Engineer: The target is an HTH cro/C1-type domain-containing protein: MILKNRLKELRARDGLNQSELAKLAGVSRQSISLLERGEYTPSVIIAITIAQIFKEPVENVFSLVEEEE

The starting antibody Fv, with VH and VL each numbered sequentially, is: VH: EVQLVQSGAEVKKPGASVKVSCKASGYTFTYYGVHWVRQAPGQGLEWIGGIFPYIDATVYRRKFQGRVTMTADTSTSTVYMELSSLRSEDTAVYYCARAEPGATLDVWGQGTLVTVSS VL: DVQVTQSPSSLSASVGDRVTITCRSSQSLINDDGNDLLSWYLHKPGKAPQLLIYEASNRASGVPDRFSGSGSGTDFTLTISSLQPEDFATYYCMQTYDIPHTFGQGTKVEIK

The predicted pose of the binder on its target:
């Protein structure tokens, strides 16, 4: 299972860079960078917080996809 | 044509508040952040913060946290910046600017002089 | 906070001179897309600032070819290849890699 996200897309939609999203979410810019690259899986609190910032349901921001075996 | 038009100059006493408006036209208001930058006499440019109208979210430079409030009215395509508890050091020209992603400030308002004097 | 420092603070030049201004960042400004989040602005008294260069090297729309930006990471340069009378102004670099976004202290270009 891999966690995919729409953070880069949603930042572009709303005119945000990574540091601005990070400030709103209460995390470091590096955390947002790692999240967007799939190198960090957020806590449910952080995931919901980010979804609320974008005014989207959490399932529209983050999704689980199957890895090929 | 993309334009940002700001409200007129203000003279205030220490301890008062000022609210500067910035009306946007010529682009889709909710697609871009609007940032505020000031320049005090004899000083360089100082970033104050930004507002993202679609999500109604704000980021502020720490030194202004608690004294600044930015709001947006999407029905009039207007951003407001309110600065409270004014001090003489707040005397400056205040600019609004539209931000591309990456916070490049590509279009600027004409500036609003705020003078704080006893 | 990310600091950006300009050099020189001021300079005197004549029309036709080549002018270079440097901006040094306390940390790398390269984002995940490989772009440097550094922009350059021109500011004249009584006028709004004007974007000249974005992402270190891209000239903004309507900006004359004599303006160019170069550098990457921590060291950046604005070059005016042949100074014109309208180019006497104060120039600022700005980083938007991190919050707070910060400007350099400015470089005033004056008539010799």
């Amino acid at each position: 299972m891999i966690l995919k996200n729409r953070l880069k897309e949603l930042r572009a939609r709303d005119g945000l860079n990574q540091s601005e999203l990070a400030k709103l979410a209460g995390v470091s810019r590096q955390s947002i960078s790692l999240l967007e690259r799939g190198e960090y899986t957020p806590s449910v609190i952080i995931a919901i917080t980010i979804a609320q910032i974008f005014k989207e349901p959490v399932e529209n921001v983050f999704s689980l996809v199957e890895e090929e075996e | 044509e993309v334009q940002l038009v700001q409200s007129g100059a203000e003279v205030k006493k220490p301890g008062a508040s000022v609210k500067v408006s910035c009306k946007a036209s010529g682009y889709t208001f909710t697609y871009y952040g609007v940032h505020w930058v000031r320049q005090a006499p004899g000083q360089g440019l100082e970033w104050i913060g930004g507002i993202f109208p679609y999500i109604d979210a704000t980021v502020y430079r720490r030194k202004f946290q608690g004294r600044v409030t930015m709001t947006a009215d999407t029905s009039t395509s207007t951003v407001y910046m309110e600065l409270s508890s004014l001090r003489s050091e707040d005397t400056a020209v205040y600019y609004c600017a539209r931000a591309e992603p990456g916070a490049t400030l590509d279009v600027w308002g004409q500036g609003t002089l705020v003078t704080v004097s006893s | 906070d990310v600091q950006v420092t300009q050099s020189p603070s001021s300079l005197s030049a004549s029309v036709g001179d080549r002018v270079t201004i440097t901006c040094r960042s306390s940390q790398s400004l390269i984002n995940d897309d490989g772009n440097d989040l550094l922009s350059w602005y021109l500011h004249k008294p009584g006028k709004a600032p004007q974007l000249l260069i974005y992402e270190a090297s891209n000239r903004a729309s309507g900006v004359p070819d004599r303006f160019s930006g170069s550098g990457s990471g921590t060291d950046f340069t604005l070059t005016i290849s042949s100074l014109q009378p309208e180019d006497f102004a104060t120039y600022y670099c700005m980083q938007t890699y991190d919050i707070p976004h910060t400007f350099g202290q400015g470089t005033k270009v004056e008539i010799k």

Analyst: All structures and effects on binding here are computed predictions, not measurements.

Engineer: VH Tyr54, in CDR-H2, rests against target Arg13 and Asp14. What does p.Tyr54Arg do?

Analyst: It is predicted to stabilize the complex greatly, and this mutant becomes the incumbent. Arginine keeps both contacts and adds a salt bridge to Asp14, which likely outweighs the repulsion from nearby Arg13.

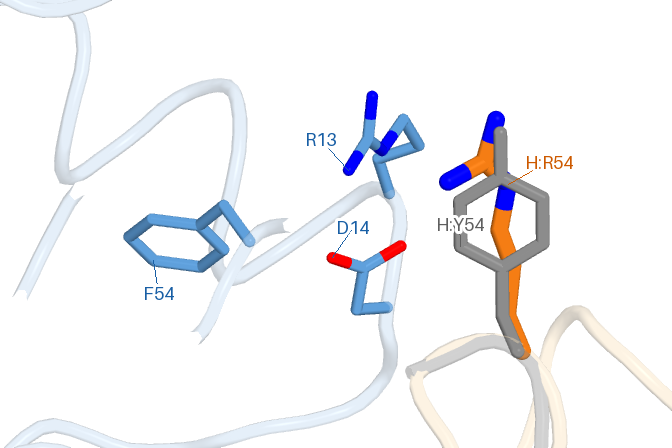
VH p.Tyr54Arg, with the old side chain gray, the new one orange, and target Arg13, Asp14 and Phe54 blue. These views use one predicted model apiece and draw its polar contacts as dashes; the description keeps to bonds found in a majority of the models.

Engineer: In CDR-H1, VH Tyr31 grazes the target from Ala12 to Gly15. How about p.Tyr31Lys?

Analyst: The prediction is a more stable complex, so the change is kept. Lysine's contacts are just as marginal and don't explain the gain, though longer-range attraction to target Asp14 might contribute.

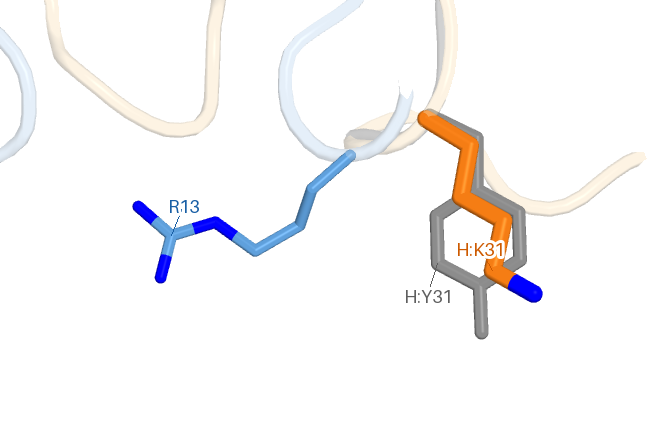
VH p.Tyr31Lys beside target Arg13.

Engineer: And VH p.Thr58Ala/VL p.Tyr97Phe? The CDR-H2 threonine brushes target Leu24, while the CDR-L3 tyrosine lies against target Arg29 and hydrogen-bonds to it.

Analyst: Together they are predicted to stabilize the complex, and both join the incumbent. Alanine still brushes Leu24, and phenylalanine stays against Arg29 without the hydrogen bond. These contacts don't account for the improvement, and neither change can be credited alone.

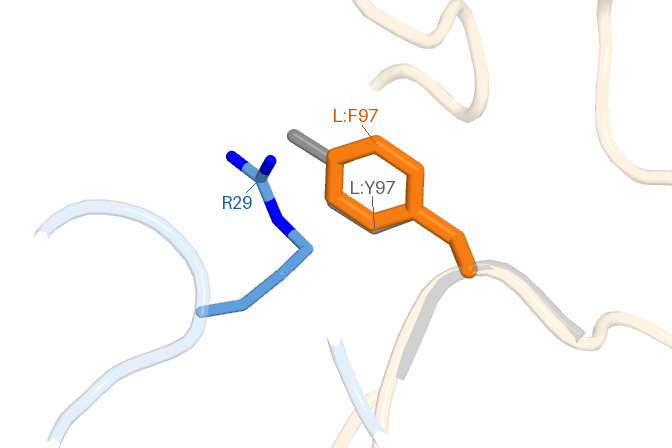
VL p.Tyr97Phe with target Arg29.

Engineer: In CDR-H2, VH Phe52 contacts target Gly15, Leu16 and Glu20, and VH Asp56 hardly reaches target Lys55. What about p.Phe52Tyr/p.Asp56Trp?

Analyst: That pair is predicted to destabilize the complex, so the incumbent stands. Tyrosine keeps the packing and hydrogen-bonds to Glu20, tryptophan finds no lasting contact, and VH Ile55 now meets Lys55. Burying a hydroxyl or removing an acid near Lys55 could be costly, but the effects can't be separated.

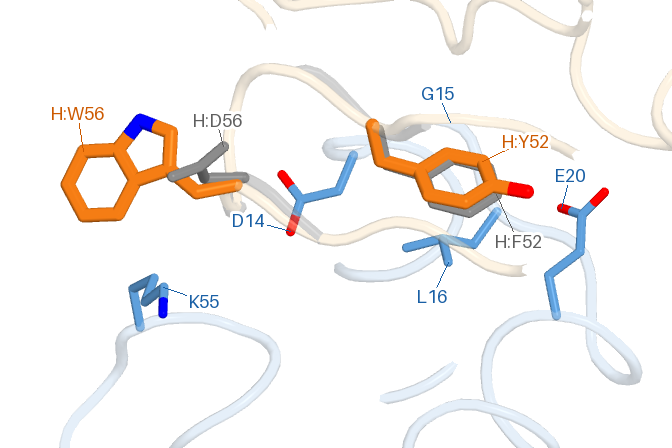
VH p.Phe52Tyr/p.Asp56Trp with target Gly15, Leu16, Glu20 and Lys55.

Engineer: VH Gly102, in CDR-H3, skims target Asn17. Does p.Gly102Ala matter?

Analyst: Predicted stability is essentially unchanged, and glycine stays. Alanine also only skims Asn17, so its methyl seems to add little.

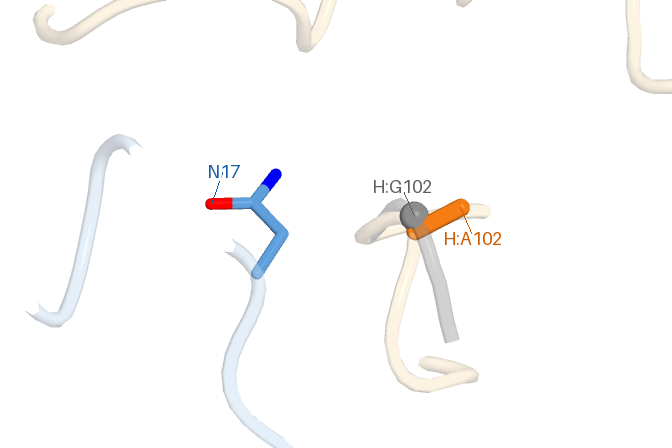
VH p.Gly102Ala near target Asn17.

Engineer: VL His101, in CDR-L3, presses against target Glu20 and hydrogen-bonds to it. What happens with p.His101Thr?

Analyst: It is predicted to destabilize the complex and is dropped. Threonine makes no persistent target contact, probably because it is too short. VH His35 picks up a hydrogen bond to Glu20, apparently without making up the loss.

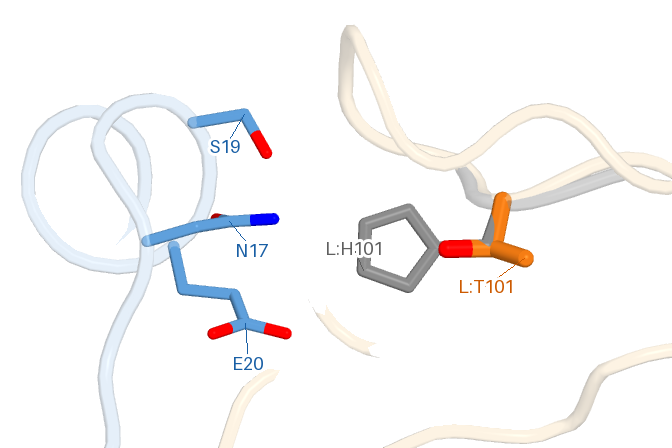
VL p.His101Thr with target Asn17, Ser19 and Glu20.

Engineer: VH Gly33, in CDR-H1, lightly touches target Gly15. How does p.Gly33Phe fare?

Analyst: A large destabilization is predicted, so glycine remains. The ring reaches target Leu16 and Glu20, but VH Phe52 loses target Gly15 and Glu20, and VH Arg54 loses its packing against target Arg13. Despite new CDR-H2 contacts elsewhere, the bulk likely disturbs a close fit.

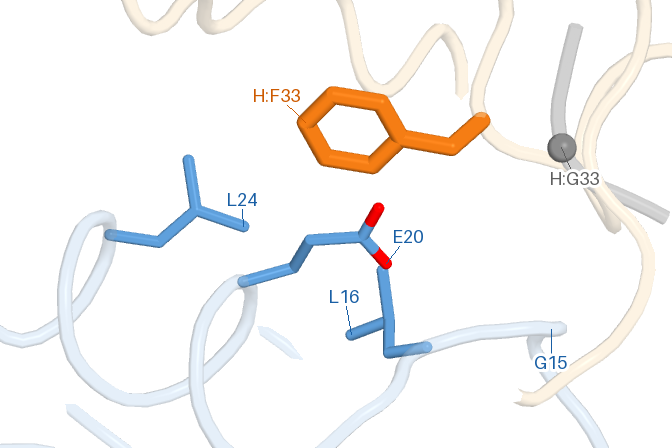
VH p.Gly33Phe with target Gly15, Leu16, Glu20 and Leu24.

Engineer: Back at VL His101, the partner of target Glu20, what about p.His101Tyr?

Analyst: The complex is predicted to be about as stable, and the incumbent keeps histidine. Tyrosine lies against Glu20 and hydrogen-bonds to it and to target Asn17 and Ser19, while VL Asp98 meets target Arg29. Reaching Glu20 seems to matter more than adding bonds.

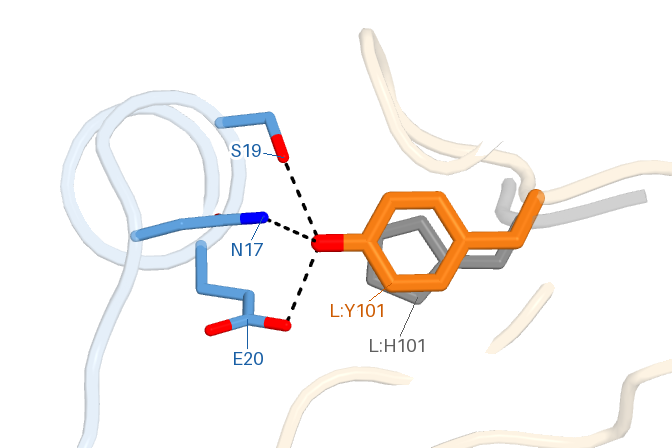
VL p.His101Tyr with target Asn17, Ser19 and Glu20.

Engineer: VL Asp32, in CDR-L1, hydrogen-bonds to target Gln18 and Ser33 and forms a salt bridge with Arg37, close to the target's like-charged Glu36. What does p.Asp32Tyr do?

Analyst: It is predicted to destabilize the complex severely and is set aside. Tyrosine only leans on Arg37. Losing the salt bridge and hydrogen bonds probably costs far more than is gained by relieving repulsion from Glu36.

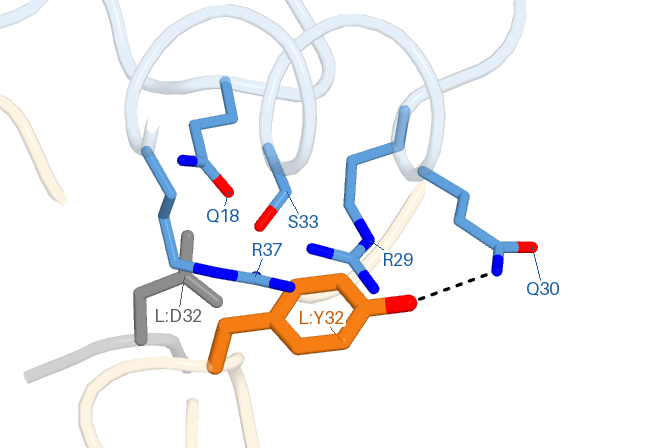
VL p.Asp32Tyr with target Gln18, Ser33 and Arg37.

Engineer: VH Val59, in CDR-H2, sits against target Lys23 and Leu24. And p.Val59Tyr?

Analyst: Predicted stability falls sharply, so valine stays. Tyrosine contacts Lys23 and hydrogen-bonds to target Glu20 but loses Leu24, while VL Phe97 gains a backbone hydrogen bond to target Ser19. A compact nonpolar side chain likely fits this helix face better.

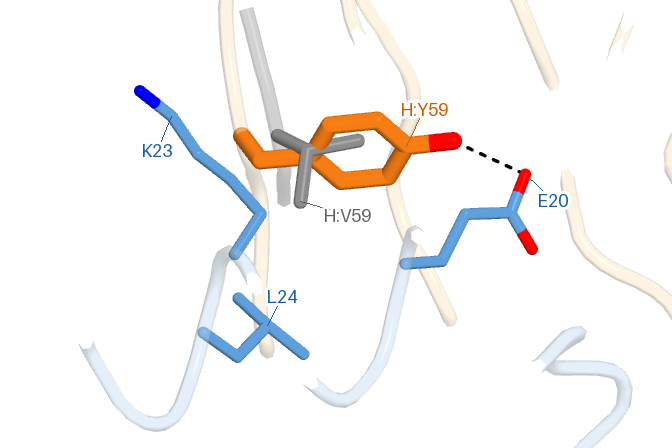
VH p.Val59Tyr with target Glu20, Lys23 and Leu24.

Engineer: VL Asp36, in CDR-L1, has no consistent contact with the target. What follows from p.Asp36Asn?

Analyst: No appreciable shift in stability is predicted, and the change isn't kept. Asparagine doesn't engage the target either, suggesting this charge matters little.

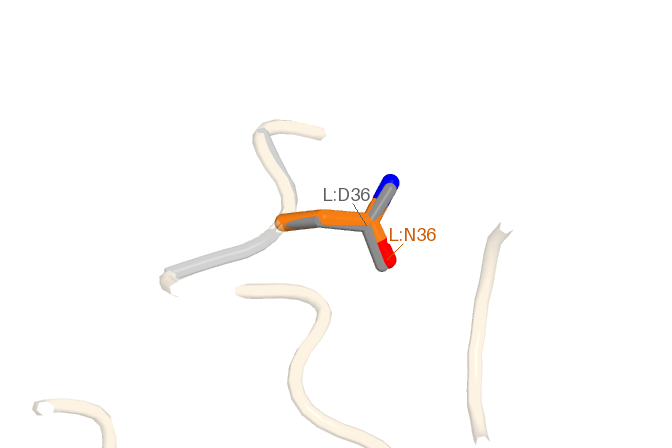
VL p.Asp36Asn, with no target residue near enough to draw.

Engineer: What about p.Asp32Met in VL, replacing the aspartate that bonds to target Gln18, Ser33 and Arg37?

Analyst: This mutant is predicted to destabilize the complex greatly, so aspartate remains. Methionine touches target Ser33, Leu34 and Arg37, with a backbone hydrogen bond to Arg37. As with tyrosine, packing apparently cannot replace the carboxylate's polar network.

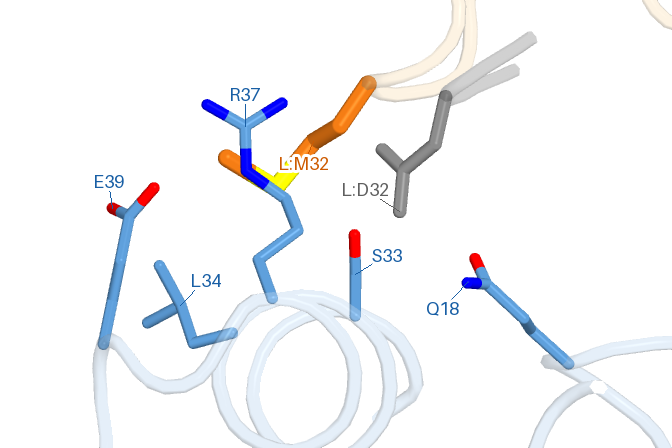
VL p.Asp32Met with target Gln18, Ser33, Leu34 and Arg37.

Engineer: VH Ala103, in CDR-H3, just reaches target Asn17 and Glu20. How does p.Ala103Ser compare?

Analyst: It is roughly level with the incumbent in predicted stability and isn't adopted. Serine hydrogen-bonds to both residues, perhaps only repaying the cost of taking its hydroxyl out of water.

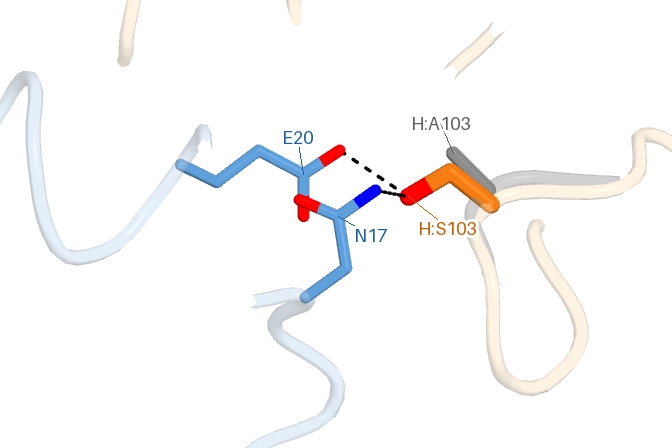
VH p.Ala103Ser beside target Asn17 and Glu20.

Engineer: VL Phe97 lies against target Arg29. What does p.Phe97Gln do?

Analyst: The predicted effect is neutral, and phenylalanine stays. Glutamine also rests on Arg29, and VL Asp98 gains a salt bridge to it, so a ring appears dispensable here.

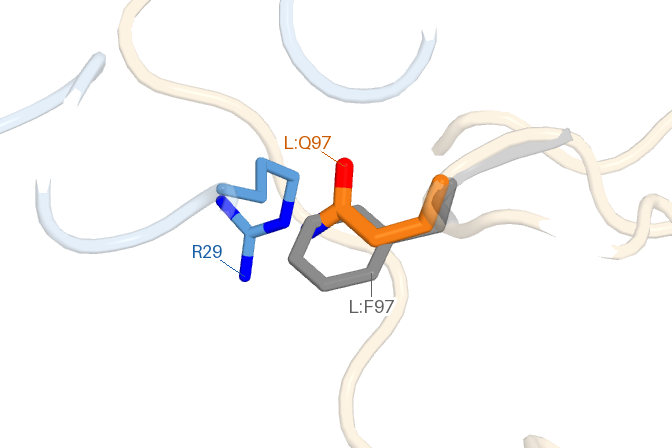
VL p.Phe97Gln beside target Arg29.

Engineer: And VL p.Phe97His/p.Asp98Glu? Next to the phenylalanine on target Arg29, the aspartate only grazes that arginine and target Ser19.

Analyst: Stability is predicted to stay about the same, so neither is carried forward. Both new side chains contact Arg29, histidine with a hydrogen bond and glutamate with a salt bridge. Competition from water may blunt their value.

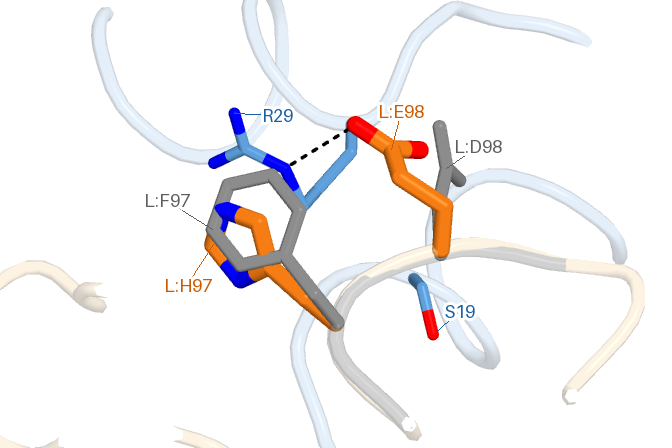
VL p.Phe97His/p.Asp98Glu with target Ser19 and Arg29.

Engineer: VH Ala57, in CDR-H2, contacts target Leu24, and VH Ala103 brushes target Asn17 and Glu20. What about p.Ala57Met/p.Ala103Asn?

Analyst: The pair makes little predicted difference, leaving the incumbent in place. Methionine keeps Leu24 and reaches target Ile53, while asparagine meets Asn17 and hydrogen-bonds to Glu20. Both sites may have spare room, though opposing effects could be cancelling.

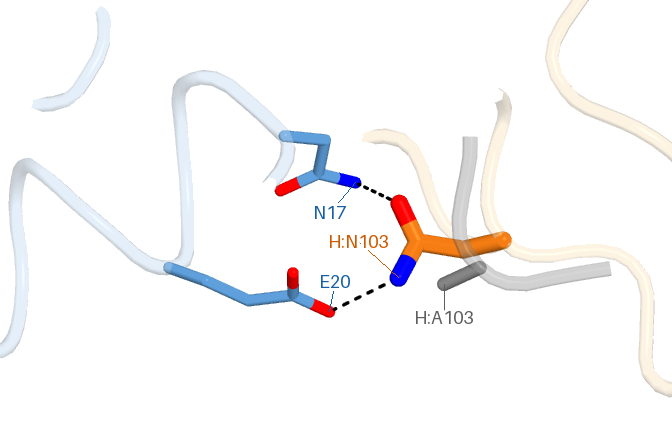
VH p.Ala103Asn with target Asn17 and Glu20.

Engineer: At VH Gly33, in faint contact with target Gly15, what does p.Gly33Gln do?

Analyst: It is predicted to destabilize the complex strongly and is discarded. Glutamine lies against Gly15 and hydrogen-bonds to its backbone and to target Glu20, and VL Phe97 gains a backbone hydrogen bond to target Ser19. Since polar and aromatic replacements both suffer, the site probably needs glycine's small size or backbone freedom.

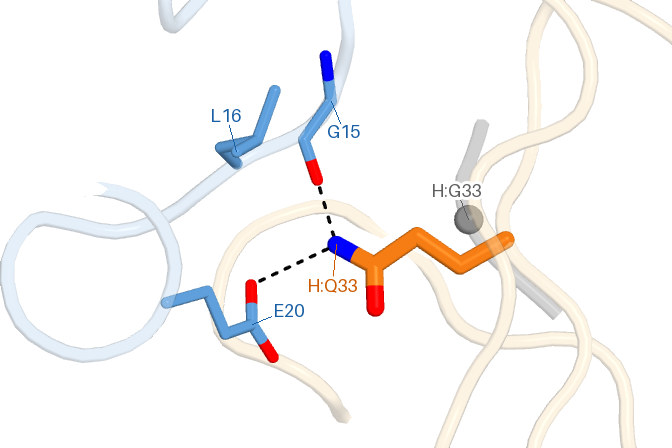
VH p.Gly33Gln with target Gly15, Leu16 and Glu20.

Engineer: Which design ranks highest overall?

Analyst: The one with VH p.Tyr31Lys/p.Tyr54Arg/p.Thr58Ala and VL p.Tyr97Phe. Its complex is predicted to be far more stable than the starting one, and its interface is modelled with confidence.

Its sequence is: VH: EVQLVQSGAEVKKPGASVKVSCKASGYTFTKYGVHWVRQAPGQGLEWIGGIFPRIDAAVYRRKFQGRVTMTADTSTSTVYMELSSLRSEDTAVYYCARAEPGATLDVWGQGTLVTVSS VL: DVQVTQSPSSLSASVGDRVTITCRSSQSLINDDGNDLLSWYLHKPGKAPQLLIYEASNRASGVPDRFSGSGSGTDFTLTISSLQPEDFATYYCMQTFDIPHTFGQGTKVEIK

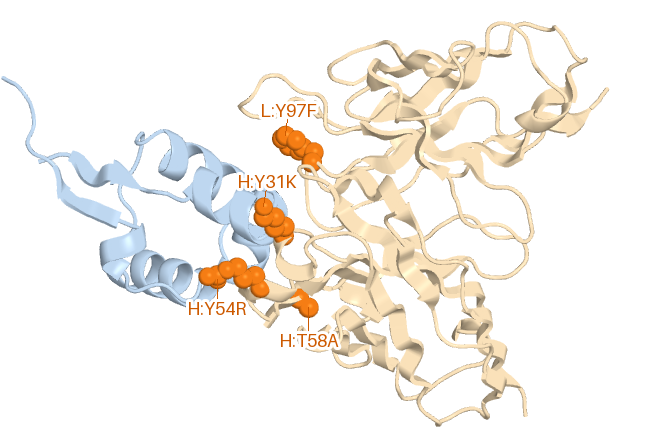
The whole final complex, with the target pale blue, the binder pale orange and side chains that differ from the start as orange spheres.

Engineer: So what does this target want from a binder?

Analyst: The predictions favor complementary charges on its helices: arginine at VH 54 for target Asp14, and aspartate at VL 32 for target Arg37, Gln18 and Ser33. VL 101 does best with a side chain that reaches and hydrogen-bonds to target Glu20, as histidine and tyrosine do. Lysine is preferred to tyrosine at VH 31, for unclear reasons.

In the favored model, VH Phe52, Ile55, Ala57 and Val59 supply nonpolar packing around target Leu16, Leu24, Ile53 and Phe54. VL Asp33, Thr96 and Ile99 also engage the target, but they and VH Ile55 are untested. VL 97 accepts varied side chains against target Arg29.

The predictions argue against bulk at VH 33 or VH 59, a short side chain at VL 101, and trading VL Asp32 for a large uncharged residue. Extra hydrogen bonds around target Asn17 and Glu20 bring no predicted gain in these mutants, so preserving the fit appears to matter more than adding contacts.